# Engineering a nanobody against a DUF4404 family protein

Target, a DUF4404 family protein from Chloroflexota: MADYKTLLQQLEGDLSKLAAASLDEDSRELVEGMREDIQDVLSSEAVPGFFSQRLSFFAMEFEADHPQLTALANQVINALSNMGI

Starting nanobody (both chains are numbered sequentially): QVQLQESGGGLVQAGGSLRLSCAASGRTHSLLTMGWFRQAPGKEREFVATVFSLNGVTVYADFVKGRFTLSRDNAKNMVYLQMNSLKPEDTAVYYCGARHGILGPREPEKYRYWGQGTQVTVSS

All structures and binding effects described here are computed, not measured.

## Design 1: L54D

With L54D, the nanobody is predicted to bind much more loosely than its parent, the starting sequence. Leu54, in CDR2, packs against the target's Arg54 and Phe57, whereas the aspartate variant has no reliable modelled pose. A carboxylate might seem a good partner for arginine, but this site probably needs a nonpolar surface to cover the phenyl ring and the arginine's hydrocarbon stem. Leucine stays.

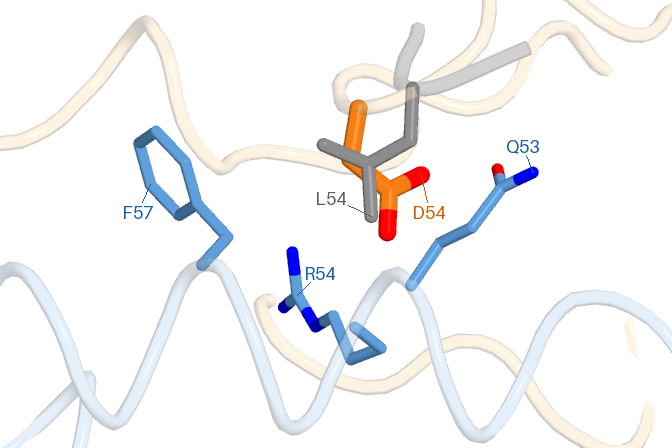
L54D beside the target's Gln53, Arg54 and Phe57, with the old side chain gray, the new one orange and target residues blue. These views use one predicted model apiece and draw its polar contacts as dashes; a bond that most other predictions lack is treated as absent in the text.

## Design 2: R99K, K110R and R112K

The R99K/K110R/R112K form is predicted to perform better than the parent. All three CDR3 substitutions keep a positive charge facing an acidic target helix. Arg110 retains the salt bridge to Asp40, Lys99 gives up the one to Glu36, and Lys112 pairs with Glu32 in place of Glu29 and Glu36. The binder's Ser30 also loses its packing on the target's Phe57. These contacts do not explain the gain, but the three substitutions together define the new parent.

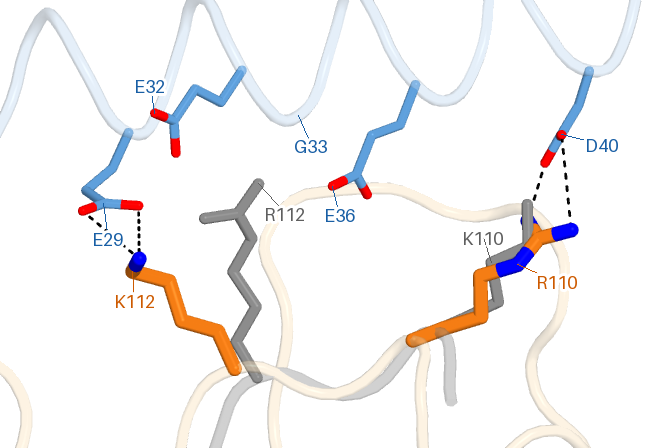
R112K and K110R with the target's Glu29, Glu32, Gly33, Glu36 and Asp40.

## Design 3: S30R, L32K and L103V

The S30R/L32K/L103V variant is expected to lose much of its affinity and is set aside. No dependable complex emerges. In the parent's CDR1, Ser30 rests on the target's Leu30, and Leu32 on its Arg54 and Phe57. Leu103, in CDR3, packs against the target's Asp37, Asp40 and Pro48 and hydrogen-bonds to Asp37 through its backbone. Adding positive charges near a partly nonpolar patch that already holds an arginine may be costly, although no substitution is tested alone here.

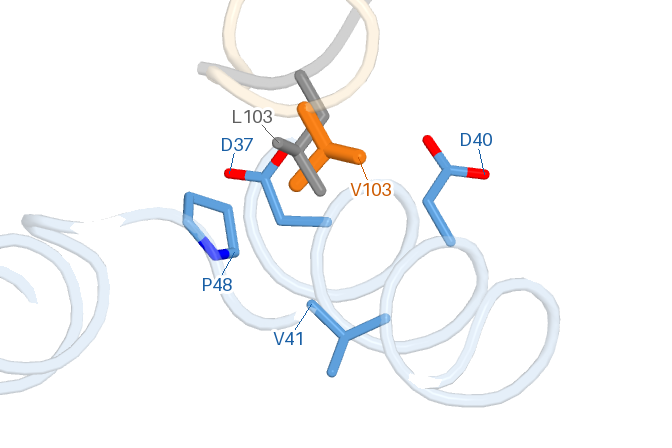
L103V with the target's Asp37, Asp40, Val41 and Pro48.

## Design 4: R27Y, H29V, S30Y and F52Y

The binder bearing R27Y, H29V, S30Y and F52Y falls far short of the parent in the predictions. Its placement is too uncertain to read new contacts. The parent's Arg27 forms a salt bridge with the target's Asp26, and its His29 packs on Phe57 and hydrogen-bonds to Glu61. Tyrosine cannot supply that charge, nor valine that hydrogen bond. Binder positions 30 and 52, which face the target's Leu30 and Phe50, also change, so the cause is unresolved. None is retained.

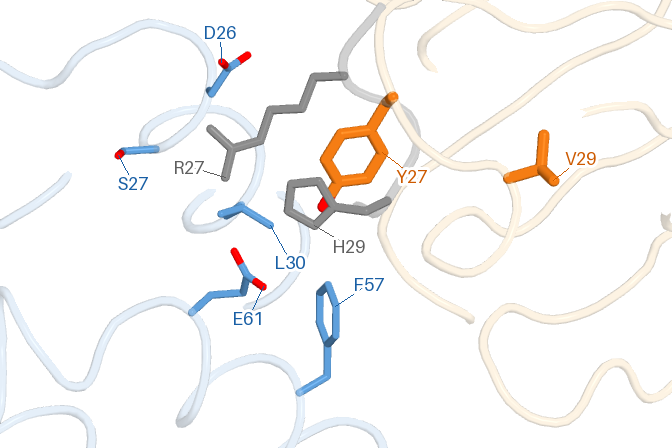
R27Y and H29V, laid onto the parent's pose, near the target's Asp26, Ser27, Leu30, Phe57 and Glu61.

## Design 5: L54N, N55S, L103N and Y113D

After L54N, N55S, L103N and Y113D, predicted binding is sharply reduced, and the parent stands. The variant finds no convincing pose. Both leucines give way to polar amides, and Asn55, which packs on the target's Phe50, is shortened. Tyr113 only grazes the target's Glu29, but an aspartate there could repel it. Losing the nonpolar side chain at binder position 54 is a plausible contributor, in keeping with L54D.

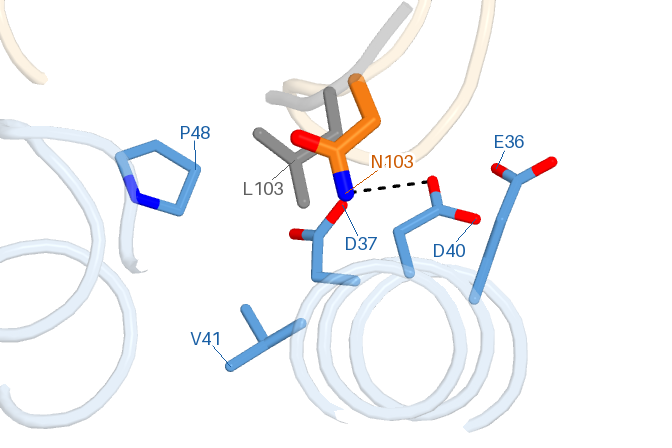
L103N among the target's Glu36, Asp37, Asp40, Val41 and Pro48.

## Design 6: I102F

With I102F alone, the nanobody is predicted to bind far more loosely. Ile102, in CDR3, packs against the target's Phe50 and Arg54 while its backbone hydrogen-bonds to Asp37. With phenylalanine, the complex cannot be modelled with confidence. Since both residues are hydrophobic, the likely problem is shape: a broad, rigid ring may not fit where the branched side chain sits. Isoleucine is kept.

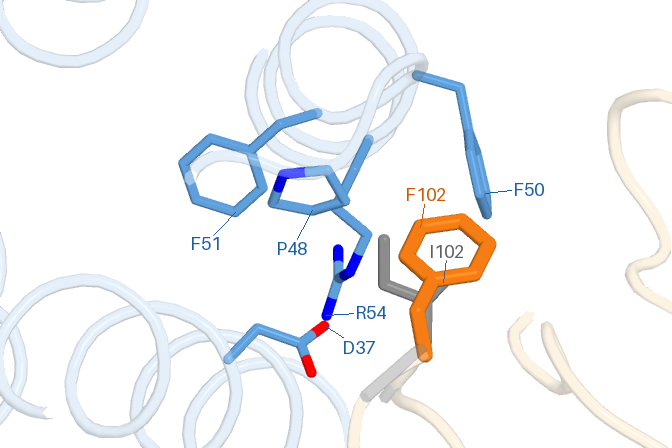
I102F, superimposed on the parent's pose, with the target's Asp37, Pro48, Phe50, Phe51 and Arg54.

## Design 7: L32M, L103W and Y113L

The L32M/L103W/Y113L form performs far worse than the parent in the calculations and is dropped. It has no well-defined pose. Tryptophan may be too bulky for the space Leu103 occupies beside the target's Asp37, Asp40 and Pro48. Methionine also alters the shape presented to the target's Arg54 and Phe57, while Tyr113 has little contact to lose. Keeping these positions hydrophobic is apparently not enough.

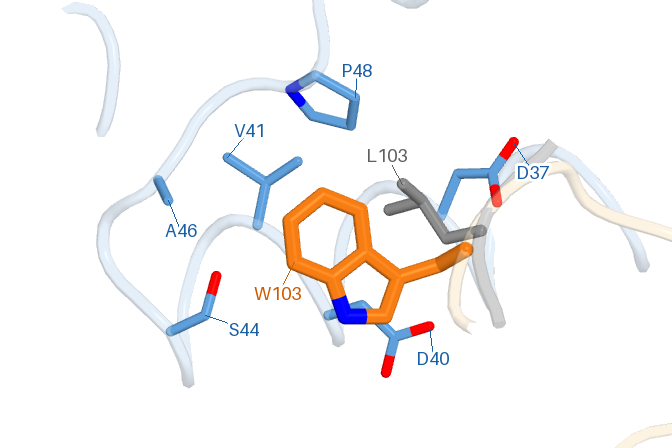
L103W near the target's Asp37, Asp40, Val41, Ser44, Ala46 and Pro48.

## Design 8: G101S

The G101S variant is expected to gain a great deal of affinity. Gly101, in CDR3, only brushes the target's Gly33, Asp37 and Arg54. Serine packs on Gly33 and hydrogen-bonds to Glu36, and the binder's Tyr113 gains a hydrogen bond to Glu29. Having no side chain, the target's glycine leaves room on the helix surface, which serine seems to fill while placing its hydroxyl beside a carboxylate. This design becomes the parent.

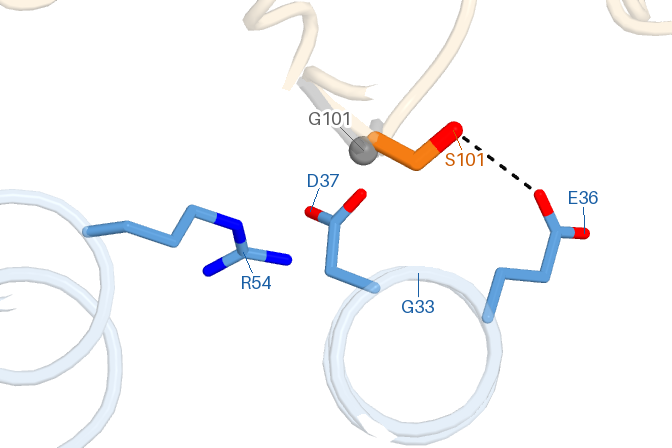
G101S with the target's Gly33, Glu36, Asp37 and Arg54.

## Design 9: M34V and G104K

The binder bearing M34V and G104K is predicted to outperform the parent. Binder position 34, in CDR1, has no lasting target contact with either residue. In CDR3, Lys104 packs against the target's Asp40, where glycine made no steady contact. Meanwhile, the binder's Arg27 loses its interactions with Glu25 and Glu29. A lysine suits the acidic surroundings, but an indirect effect of Val34 cannot be excluded. Both are carried forward.

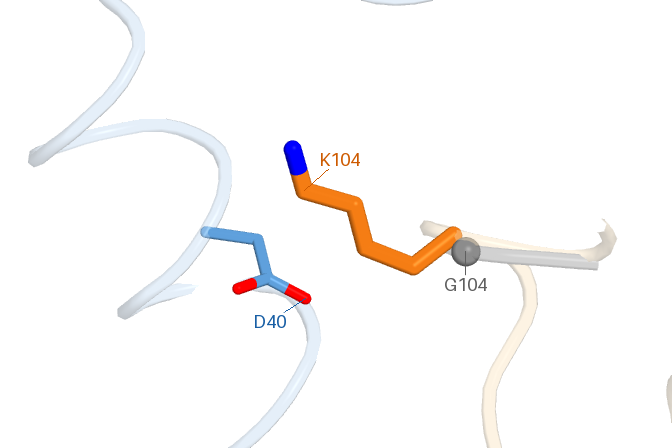
G104K beside the target's Asp40.

## Design 10: I102P and K112P

Following I102P and K112P, computed binding drops steeply, and neither is adopted. No credible pose remains. Proline lacks a backbone NH and restricts loop geometry, so it could disrupt both the backbone hydrogen bond from Ile102 to the target's Asp37 and the packing on Phe50 and Arg54. The other proline removes the charge of Lys112, which in this parent pairs with the target's Glu36.

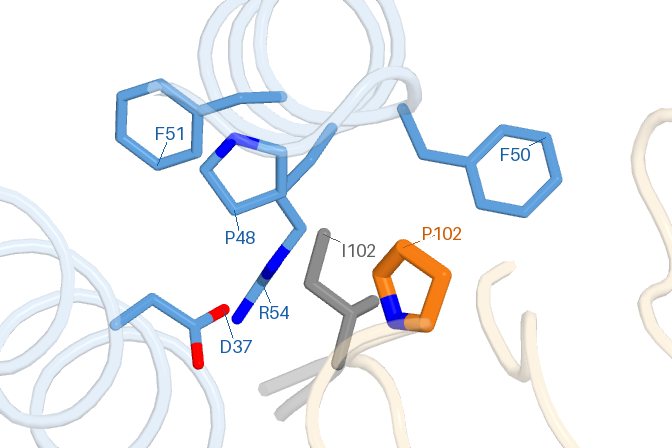
I102P with the target's Asp37, Pro48, Phe50, Phe51 and Arg54.

## Design 11: L31I

With L31I, the nanobody is predicted to bind about as well as the parent. Neither side chain at this CDR1 position engages the target steadily, which probably explains the tolerance. The nearby His29 gains packing against the target's Phe57 and Glu61, without a clear overall benefit. The parent keeps its leucine.

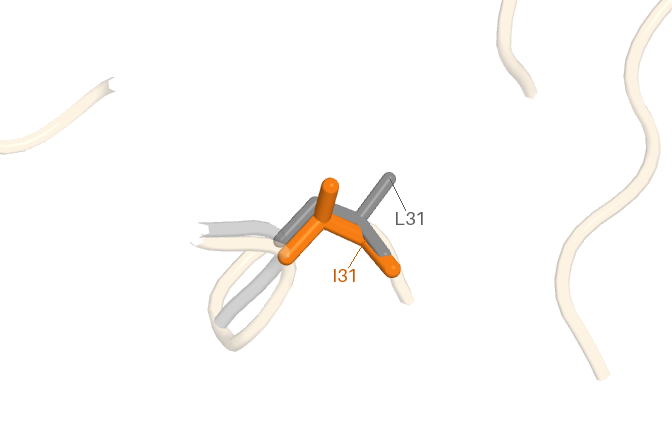
L31I, with no target residue close enough to be drawn.

## Design 12: H29S, H100N and S101G

The H29S/H100N/S101G form is computed to perform far worse than the parent. Binder position 29 makes only glancing contact before and after. In CDR3, Asn100 keeps the backbone hydrogen bond to the target's Arg54, but trades the histidine's packing on Glu29 for a hydrogen bond to that residue's backbone. Gly101 forfeits the packing on Gly33 and the hydrogen bond to Glu36. Given design 8, this reversal probably accounts for much of the loss. The parent is unchanged.

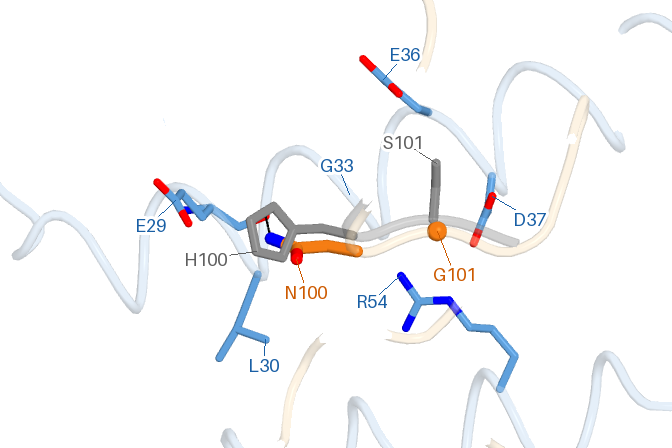
H100N and S101G with the target's Glu29, Leu30, Gly33, Glu36, Asp37 and Arg54.

## Design 13: R27H, L32W, L103K and K112N

The R27H/L32W/L103K/K112N variant is expected to lose affinity heavily and is discarded. Its pose is unresolved. The substitutions remove the charges with which Arg27 and Lys112 pair with the target's Asp26 and Glu36. Trp32 may crowd the target's Arg54 and Phe57, and Lys103 does not rescue the design despite the nearby Asp37 and Asp40. The individual effects cannot be separated.

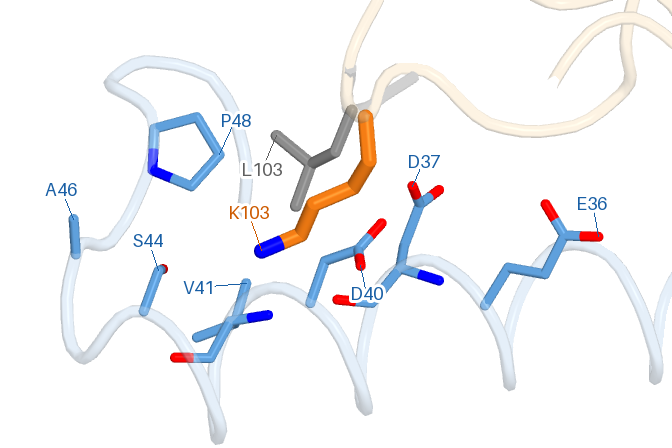
L103K, placed on the parent's pose, near the target's Glu36, Asp37, Asp40, Val41, Ser44, Ala46 and Pro48.

## Design 14: L31I, V57A, H100N and S101G

The binder bearing L31I, V57A, H100N and S101G is predicted to trail the parent by a wide margin. Binder positions 31 and 57 have no steady target contact either way. Asn100 retains its backbone hydrogen bond to the target's Arg54 but no longer packs on Glu29, and Gly101 again loses the hold on Gly33 and Glu36. New packing between the binder's Gln1 and the target's Glu25 does not compensate. The pair shared with design 12 is the likely cause, and His100 and Ser101 stay.

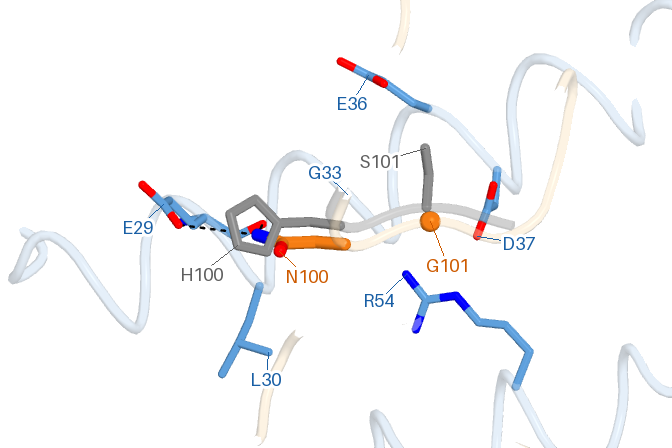
H100N and S101G facing the target's Glu29, Leu30, Gly33, Glu36, Asp37 and Arg54.

## Design 15: F52W, L103A, K104N and R110K

After F52W, L103A, K104N and R110K, predicted binding improves. Trp52, in CDR2, keeps the packing on the target's Phe50, which the binder's Leu54 now also reaches. Ala103 preserves the backbone hydrogen bond to Asp37 and the packing on Asp37 and Asp40, exchanging Pro48 for Glu36. Asn104 leaves Asp40 to hydrogen-bond with Glu36, while Lys110 gives up the Asp40 salt bridge and only skims Glu36.

The binder's Lys99 also gains a salt bridge to the target's Glu36, and Ser101 now packs against it. The small alanine may let CDR3 settle around this glutamate, although no substitution can be credited alone. All four enter the new parent.

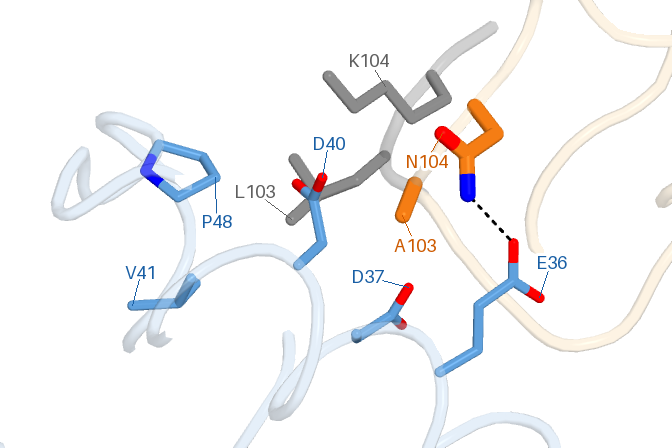
L103A and K104N with the target's Glu36, Asp37, Asp40, Val41 and Pro48.

## Design 16: L32V

With L32V, the nanobody is predicted to bind more loosely. Valine still packs on the target's Phe57 but no longer on Arg54, probably because it is shorter. Elsewhere, the binder's Ser30 loses contact with Phe57, its Leu54 with Phe50, and its Lys99 with Glu36, suggesting that Leu32 helps seat the wider interface. Leucine is retained.

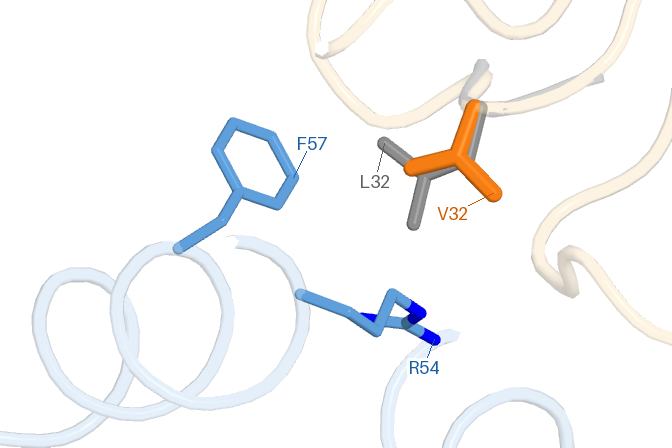
L32V beside the target's Arg54 and Phe57.

## What the target asks of a binder

The best nanobody is design 15, which has a confidently modelled interface and is predicted to bind far better than the start. It carries M34V, F52W, R99K, G101S, L103A, G104N and R112K.

Final sequence: QVQLQESGGGLVQAGGSLRLSCAASGRTHSLLTVGWFRQAPGKEREFVATVWSLNGVTVYADFVKGRFTLSRDNAKNMVYLQMNSLKPEDTAVYYCGAKHSIANPREPEKYKYWGQGTQVTVSS

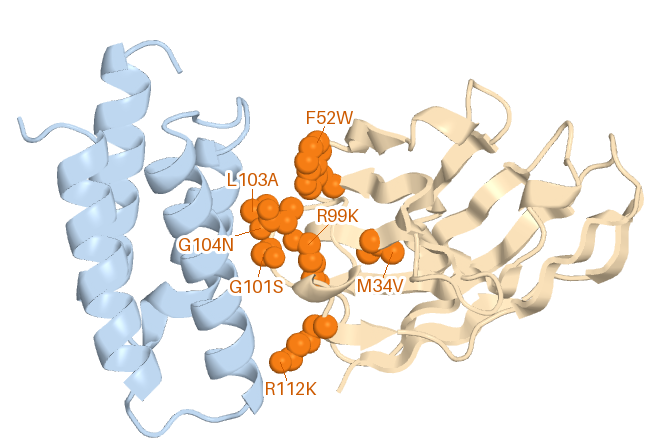
The final complex, with the target pale blue, the binder pale orange and side chains that differ from the start as orange spheres.

Over the target's Phe50, Arg54 and Phe57, the predictions favor closely fitted nonpolar side chains: Leu32, Leu54 and Ile102, with an aromatic residue at binder position 52.

Along the target's acidic surface, they favor a small hydrogen-bonding residue at binder position 101, where serine gives the clearest single gain. Lys99 and Asn104 join it at Glu36, while Arg27 and Lys112 pair with the target's Asp26 and Glu29. The binder's His100, Ile102 and Ala103 supply backbone hydrogen bonds to the target's Arg54 and Asp37. Position 103 accommodates leucine or alanine, although alanine is tested only in combination.

In the binder, the predictions argue against aspartate at 54, phenylalanine at 102, valine at 32 and glycine at 101. Evidence from combined substitutions also cautions against prolines in CDR3, tryptophan at 32 or 103, and removing the positive charges at 27 and 112.